A binder at this site has to cover exposed leucine, valine and isoleucine side chains while also accommodating the glutamates and arginines beside them. Nonpolar groups gain from being shielded from water, whereas charged groups pay for burial unless they find a partner. The target is a fluoroacetyl-CoA-specific thioesterase-like domain-containing protein, and the starting design is an 88-residue minibinder.

Target sequence: MENKIFTLHKTVTEADTAACVGSGSLPVLATPVLIAWMEAAACSCCGELLEEGTTSVGTEMNMRHTAASPVGMKVTVTAELTAVEGRMLSFRVMAEDAAGPIGEGTHTRAIVRSERFMEKTNAKLSQ

Starting design: GFGRGLAALRGSNASPQATLLTLIFYNNLKMIAEDYREALAKAGDPEALRRAYEARMERLRERHPRKVPEEIFEAMRQDFRDELEELQ

Predicted complex (target, then binder):
């Protein structure tokens, strides 16, 4: 594969709207839902290349949601790997619908040992 | 320890995307070596552990895209083996 890219195809449902998730009052694709789709695309982008028992966790998302999409609109979300620095993976993220671009930005993820990461996180409950 | 494979990658004509994918492989080798260090600290048979962790490296190599000449992967393998020896 020439570029390390992962693409998601989604159709906006009522459950995906700002009105439904509580991030706004209008029945349009919610910004946090678009962010979740971008993160999912980035997570899947490198998943099969990671060592057994590891995954990546998101550490930063910096994006602009530049156009609204109504319920029923098809959205394409793309994540492209742009840098690797130790355990840190950097991505360009993009989204568009049939009328054009709707969002873009950058995203970073850290490679972690899944079991150890969860043990450490859950240990916070016993402090 | 880890440096020979990275230098070979830098000296190659690999595309930017091939370089990024190969760096993921190299980083994974470092993580496997860290796990080996921790396993040694808990006691056990060092030779059996070394074989098991080398097998993990080989399984990772088999799954990884071959976007650069094999001698780059061989240099990275050798860095990994040298690191495991140093940890014993």
């Amino acid at each position: 594969m020439e570029n390390k890219i992962f693409t998601l195809h989604k159709t906006v449902t009522e459950a995906d709207t700002a009105a439904c998730v509580g991030s706004g009052s209008l029945p349009v694709l919610a910004t946090p839902v678009l962010i979740a789709w971008m993160e999912a695309a980035a997570c899947s982008c490198c998943g099969e290349l990671l060592e057994e028992g590891t995954t990546s966790v998101g550490t930063e998302m910096n994006m602009r949601h530049t156009a609204a999409s109504p319920v029923g609109m098809k959205v394409t979300v793309t994540a492209e790997l742009t840098a690797v620095e130790g355990r840190m993976l950097s991505f360009r993220v993009m989204a568009e619908d049939a009328a054009g671009p709707i969002g873009e930005g950058t995203h970073t993820r850290a490679i972690v040992r899944s079991e150890r990461f969860m043990e450490k996180t859950n240990a916070k409950l016993s402090q | 320890g880890f440096g020979r494979g990275l230098a070979a990658l830098r000296g190659s004509n690999a595309s930017p995307q091939a370089t990024l994918l190969t760096l993921i492989f190299y980083n994974n080798l470092k993580m496997i070596a860290e796990d080996y260090r921790e396993a040694l600290a808990k006691a056990g048979d060092p030779e059996a552990l070394r074989r098991a962790y080398e097998a993990r490296m080989e399984r990772l190599r088999e799954r990884h895209p071959r976007k650069v000449p094999e001698e780059i992967f061989e240099a990275m393998r050798q860095d990994f083996r040298d690191e495991l020896e140093e940890l014993q």

The binder meets the target mainly through helix 2, with further contacts from helix 3 and the loop after it. All structures and outcomes here are computed, so each change in binding is a prediction rather than a measurement. Each mutant is made from the best design so far and compared with it.

## Mutant 1: L20Q+M31W

On binder helix 2, Leu20 rests against the target strand from Leu81 to Val84, and Met31 lies against the target's Arg87 and Ile111. Replacing both is predicted to diminish binding. The mutant cannot be placed reliably on the target, so its contacts are unknown. A polar amide may suit the strand poorly, or tryptophan may be too bulky.

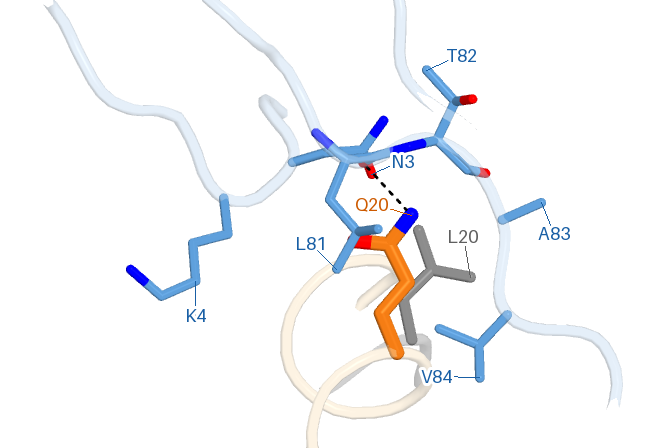
L20Q, with the old side chain in gray, the new one in orange, and target residues including Leu81 to Val84 in blue. The close-ups each come from a single predicted structure, whose polar contacts are dashed; the discussion ignores those that don't recur across predictions.

## Mutant 2: N28S+P65Y

Asn28 of binder helix 2 hydrogen-bonds to the backbone of target Leu49 and touches target Glu51, while Pro65 in the binder's loop contacts the same leucine. The pair is predicted to be strongly deleterious. No dependable model of the complex results. Serine may be too small for its place, or losing proline may loosen the loop.

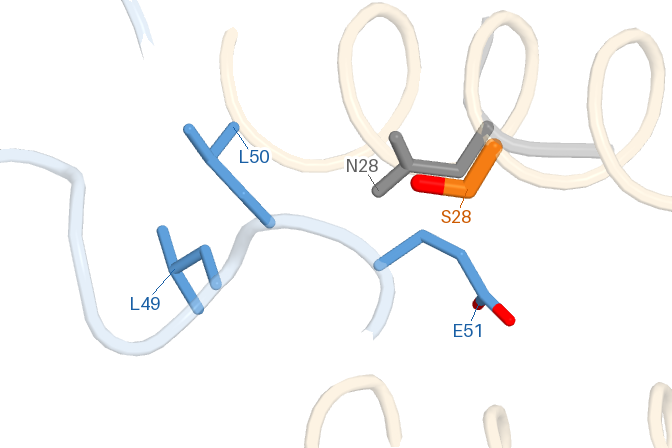
N28S beside target Leu49, Leu50 and Glu51.

## Mutant 3: E34Y+D35S

Two acids on binder helix 2 are replaced: Glu34 forms a salt bridge with target Arg87, and Asp35 with target Arg113 and Arg116. The change is predicted to be neutral and is not kept. Tyr34 finds no steady partner and Ser35 only grazes target Arg113, while binder Leu60 gains a contact with target Glu51. That gain may offset the losses, or the bridges may be worth little here because water competes for the charges.

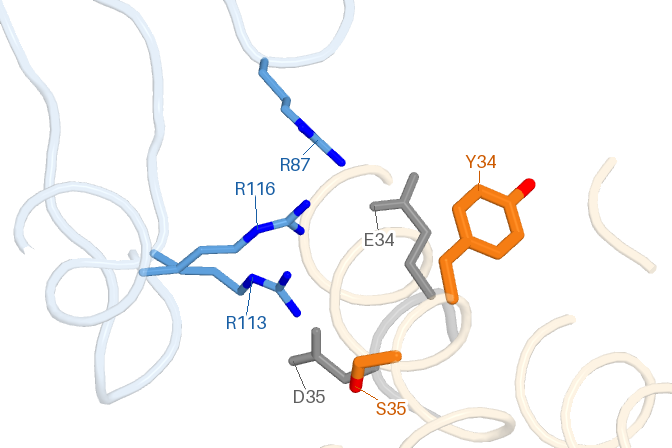
E34Y+D35S with target Arg87, Arg113 and Arg116.

## Mutant 4: R56E

Arg56 on binder helix 3 forms a salt bridge with target Glu51. With glutamate in its place, predicted affinity decreases sharply. The mutant's binding mode is uncertain, but the likely cause is that an attraction has become a repulsion between two carboxylates.

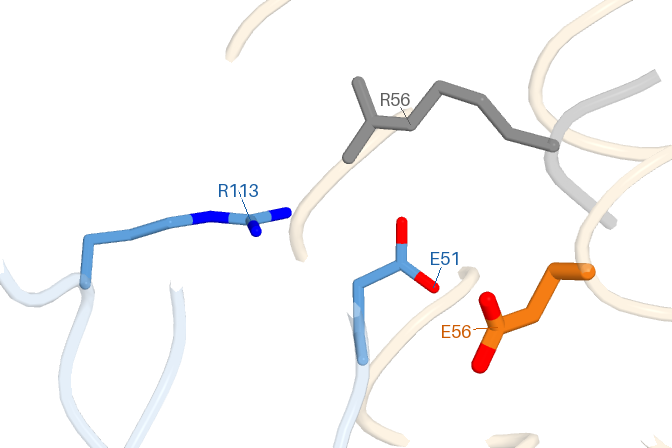
R56E laid onto the earlier design's pose, near target Glu51 and Arg113.

## Mutant 5: L20F+N27D

Binder Leu20 covers the target's Leu81 to Val84, and Asn27, two turns along helix 2, touches target Gly86 and Arg87 and hydrogen-bonds to the glycine's backbone. This mutant is far inferior by the score. It has no trustworthy bound structure. The phenyl ring may crowd the strand, or aspartate, which cannot donate a side-chain hydrogen bond, may sit badly against the target loop.

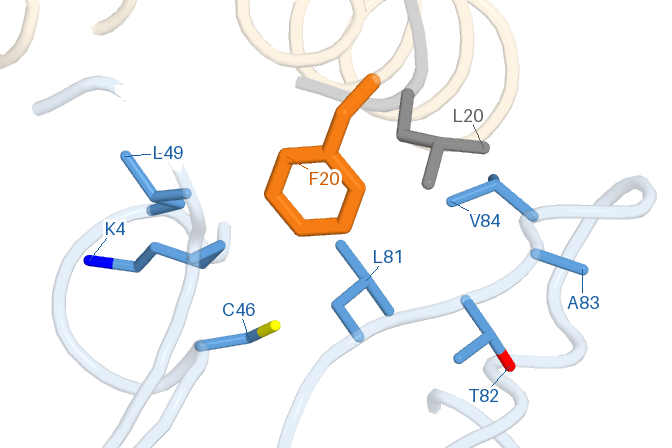
L20F superimposed on the earlier design's pose, with target residues including Cys46, Leu49 and Leu81 to Val84.

## Mutant 6: L20D+L60Y

Here the strand contact of binder Leu20 changes along with Leu60 on helix 3, which only brushes target Leu49 and Glu51. The combination is predicted to be severely damaging. Its contacts cannot be assigned with confidence. Burying a carboxylate against nonpolar side chains is a plausible cost, though the tyrosine may contribute.

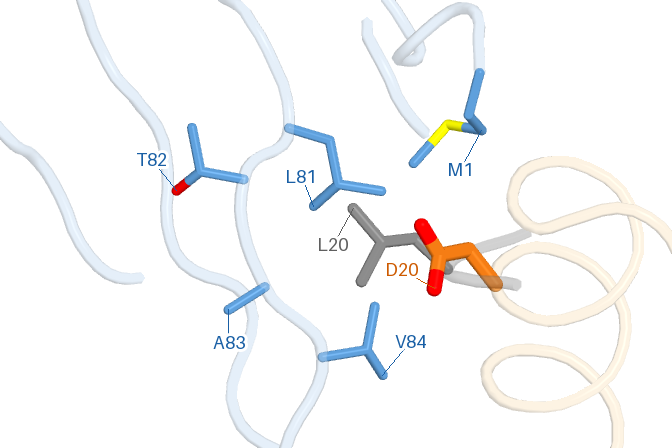
L20D with target Met1 and Leu81 to Val84.

## Mutant 7: N28S+K67M

Binder Asn28 contacts target Leu49 and Glu51, whereas Lys67 in the binder's loop scarcely reaches target Met1. These substitutions are predicted to diminish binding greatly, and no reliable complex emerges. Two poor mutants now share N28S, which casts suspicion on serine, although it is never tested alone.

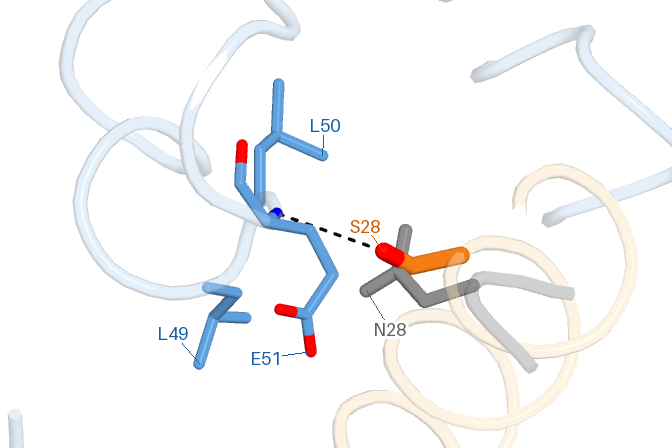
N28S near target Leu49, Leu50 and Glu51.

## Mutant 8: N28Y+R56E

The binder's Asn28 and Arg56 both engage target Glu51, and the asparagine also bonds to the backbone of target Leu49. Predicted affinity decreases steeply, leaving the binder's placement unresolved. Since R56E is very damaging by itself, little can be inferred about the tyrosine.

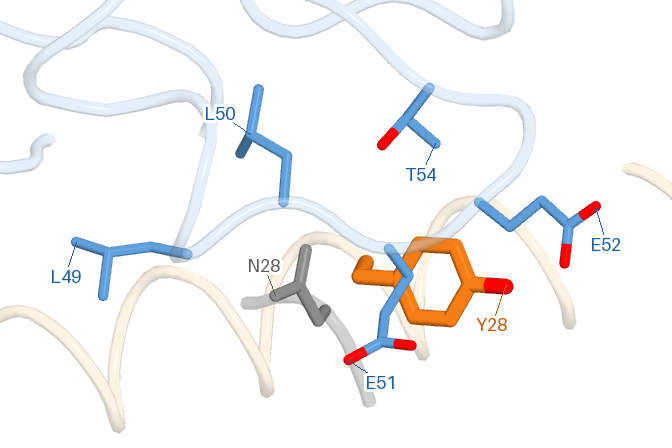
N28Y with target Leu49 to Glu52 and Thr54.

## Mutant 9: I32N+D35W

On binder helix 2, Ile32 leans on target Glu51 and Asp35 pairs with target Arg113 and Arg116. The mutant is predicted to be highly deleterious. It yields no credible bound arrangement. Mutant 3 gives up Asp35 without a net penalty, so tryptophan's bulk or asparagine's polarity seems a likelier cause than the lost salt bridges alone.

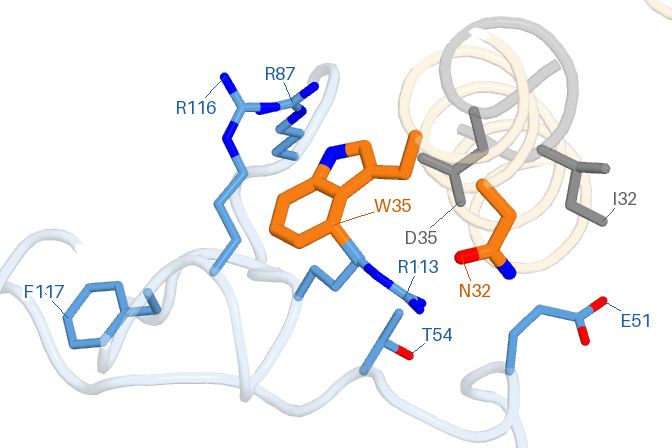
I32N+D35W among target residues including Glu51, Arg87, Arg113 and Arg116.

## Mutant 10: L23Y+I32M

Leu23 and Ile32 of binder helix 2 touch target Val84 and Glu51, respectively. Replacing them is predicted to be tolerated, with no clear gain, so the starting design remains the best design so far. Tyr23 and Met32 keep the same partners, and binder Gln17 adds a hydrogen bond to the backbone of target Leu81. Both positions appear to have room for another sizeable, largely nonpolar side chain.

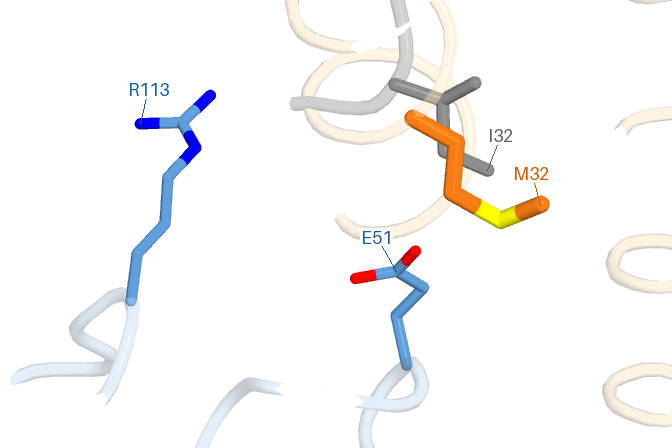
I32M beside target Glu51 and Arg113.

## Mutant 11: Q17E

Gln17, early in binder helix 2, lies against target Glu2 and Asn3 and hydrogen-bonds to the backbone of target Lys4. Glutamate is predicted to boost binding, and this becomes the best design so far. Glu17 rests against all three residues without that hydrogen bond. Attraction to the lysine might help, but no salt bridge appears, and the contacts do not clearly explain the gain.

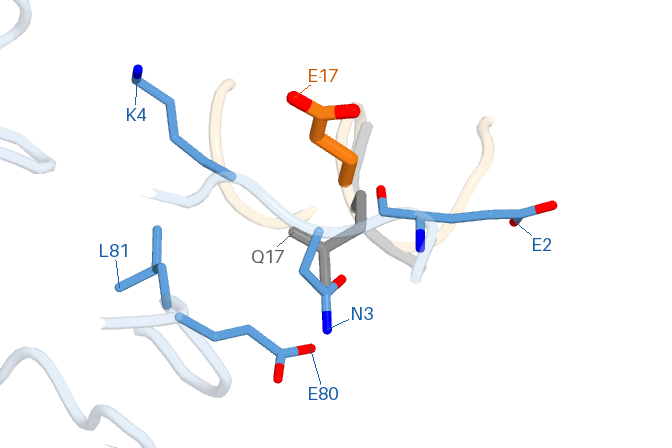
Q17E with target Glu2, Asn3, Lys4, Glu80 and Leu81.

## Mutant 12: N28L+H64F

Binder Asn28 now hydrogen-bonds to the backbone of target Leu49 and Glu51 and lies against Leu50 and Glu51, while His64 in the binder's loop just skims Leu49. The pair is predicted to be advantageous, and both substitutions are carried forward.

Leu28 nestles against target Leu50 and Ile111, and Phe64 against target Leu49. Binder Arg63 gains packing with target Leu49 and Leu50, and binder Asn27 bonds to the backbone of target Gly86. The binder's Ile24, Asn27 and Arg59 lose contact with the target's Leu49, Arg87 and Glu52, respectively. Better burial of nonpolar surface probably outweighs the lost polar interactions, though neither substitution can be credited separately.

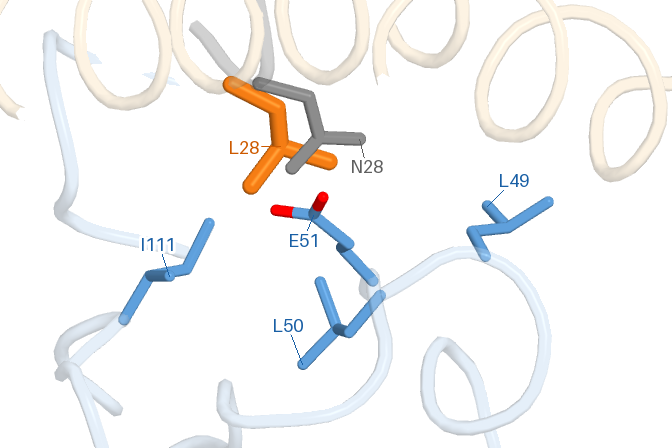
N28L with target Leu49, Leu50, Glu51 and Ile111.

## Mutant 13: Y26K+N27A

On binder helix 2, Tyr26 has no lasting target contact, and Asn27 touches target Gly86 and bonds to its backbone. The mutant is superior by the score and becomes the best design so far. Lys26 also lacks a steady partner, Ala27 hardly reaches the glycine, and the binder's Leu60 and Arg63 lose their packing against target Glu51. These contacts do not explain the improvement. One possibility is that alanine and lysine favor a helix more than the residues they replace.

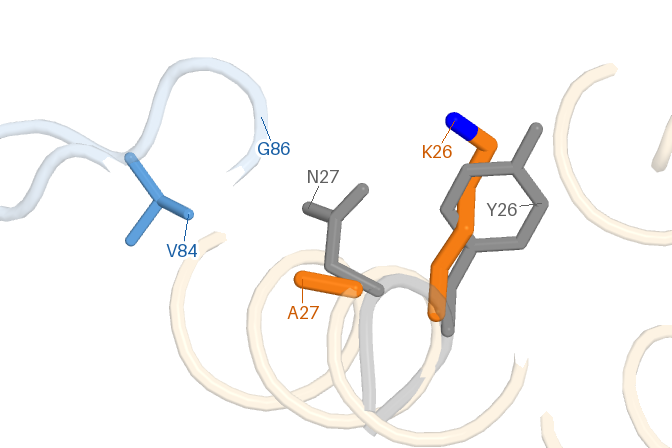
Y26K+N27A near target Val84 and Gly86.

## Mutant 14: E17N

Binder Glu17 now contacts target Asn3 and Lys4. With asparagine there, predicted affinity decreases. Asn17 keeps only the lysine contact, although binder Asp35 gains packing against target Arg113. The shorter side chain may cover the target's N-terminal segment less well.

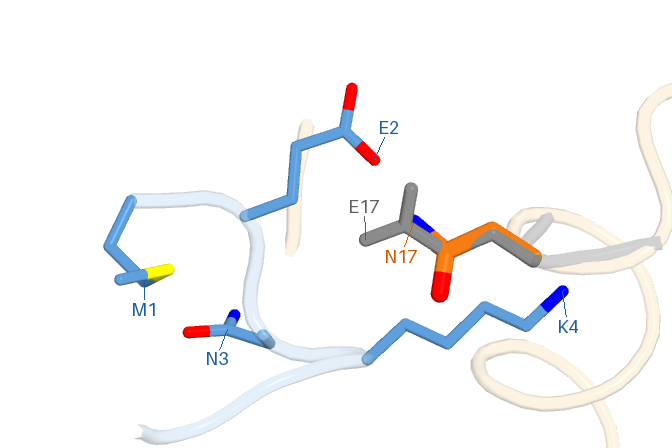
E17N beside target Met1 to Lys4.

## Mutant 15: E17Q

Binder Glu17, which lies against target Asn3 and Lys4, returns to the original glutamine. The reversal is predicted to be neutral, and glutamate stays. Gln17 touches target Met1 and Lys4. The advantage seen in mutant 11 does not recur in this background, suggesting that length matters more here than charge.

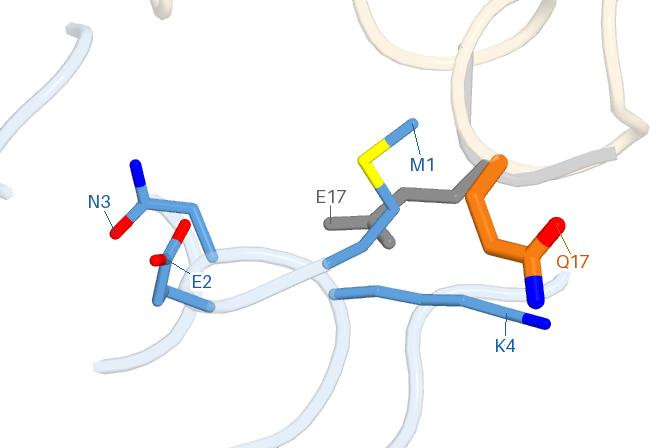
E17Q beside target Met1 to Lys4.

## Mutant 16: L23F+L60D

Binder Leu23 sits against target Val84, and binder Leu60 lightly touches target Leu49 and Glu51. The substitutions are predicted to be very damaging. How the mutant would dock is unclear. Because an aromatic residue at position 23 is tolerated in mutant 10, the likelier culprit is Asp60, which would bring negative charge close to target Glu51.

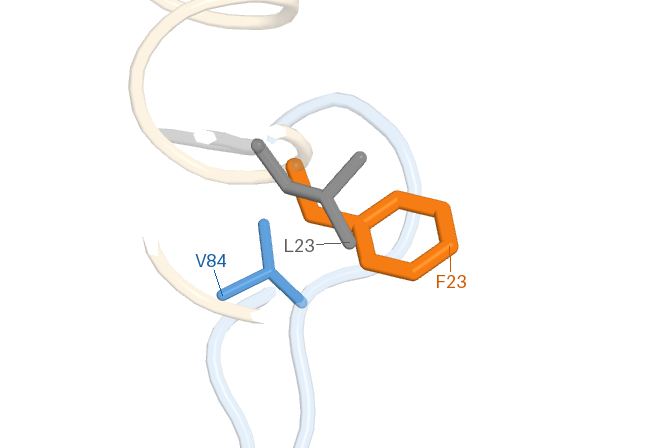
L23F overlaid on the earlier design's pose, next to target Val84.

## Mutant 17: L60Y

Binder Leu60, at the fringe of target Leu49 and Glu51, now changes alone. The mutant is inferior by the score. Tyr60 presses against target Glu51 and binder Met31 gains target Val112, but the binder's Leu28 and Ile32 lose target Ile111 and Glu51, respectively. Binder Arg63 also loses its bond to the backbone of target Leu50. The larger ring seems to make its contact at its neighbors' expense.

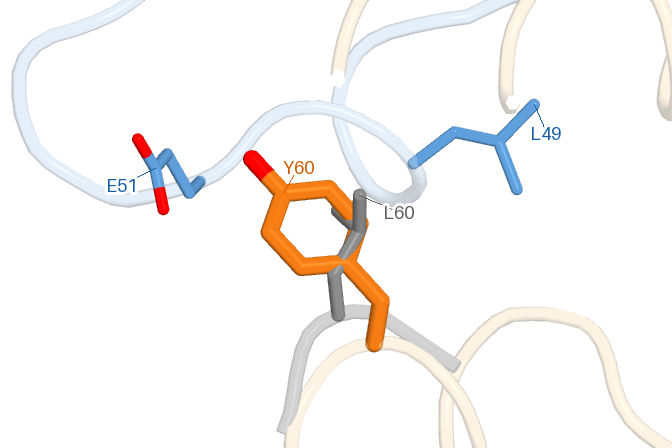
L60Y with target Leu49 and Glu51.

## Mutant 18: E34Y

In the best design so far, binder Glu34 forms salt bridges with target Arg87 and Arg113. Tyrosine is predicted to diminish binding. It makes no stable contact, and binder Arg56 ends up near the like-charged target Arg113. Binder Met31 loses its backbone hydrogen bond to Arg113 while gaining contact with target Val112. The acid probably helps balance this cluster of positive charge. The neutral result of mutant 3 may differ because Glu34 there starts out paired only with Arg87, and because D35S accompanies the change.

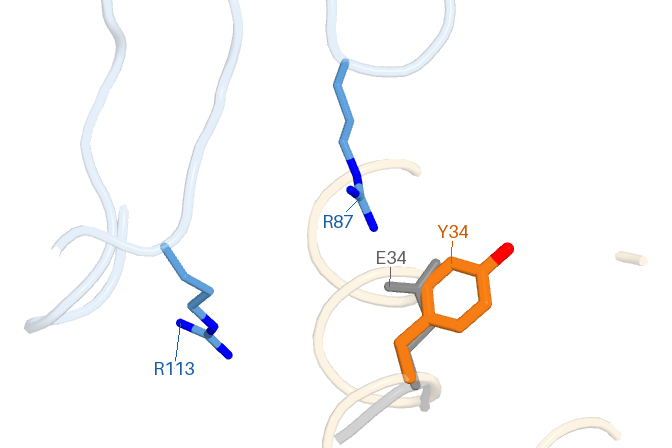
E34Y with target Arg87 and Arg113.

## The resulting design

The best design overall is mutant 13, which carries Q17E+Y26K+N27A+N28L+H64F. It is far superior to the starting design by the score, and its interface is predicted with confidence.

Final design: GFGRGLAALRGSNASPEATLLTLIFKALLKMIAEDYREALAKAGDPEALRRAYEARMERLRERFPRKVPEEIFEAMRQDFRDELEELQ

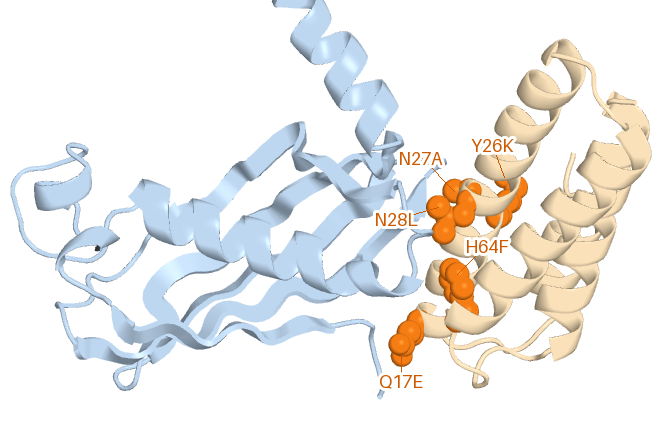
The final complex, with the target in pale blue, the binder in pale orange and the side chains that differ from the start as orange spheres.

## What this target wants from a binder

The predictions favor a nonpolar face on binder helix 2. Its Leu20, Leu23 and Ile24 gather around target Val84, Leu28 reaches target Leu50 and Ile111, and Met31 lies against target Arg87, Ile111 and Arg113. Binder Phe64 extends this coverage to target Leu49. Positions 23 and 32 accept tyrosine and methionine together, whereas every mutant that replaces Leu20 fares worse, though always with a second substitution.

Around that face, the predictions favor complementary charges: binder Arg56 opposite target Glu51, and the binder's Glu34, Asp35 and Glu38 opposite the target's Arg87, Arg113 and Arg116. Single substitutions support Arg56 and Glu34 most directly. Binder Arg63 supplies hydrogen bonds to the target backbone, position 17 does best with the reach of glutamate or glutamine, and lysine and alanine are favored as a pair at 26 and 27 despite making little contact.

The predictions argue against an acid at binder position 56, asparagine at 17, and tyrosine at 60 or, in the final design, at 34. On weaker evidence from paired substitutions, they also disfavor polar or aromatic residues at 20, serine at 28 and aspartate at 60.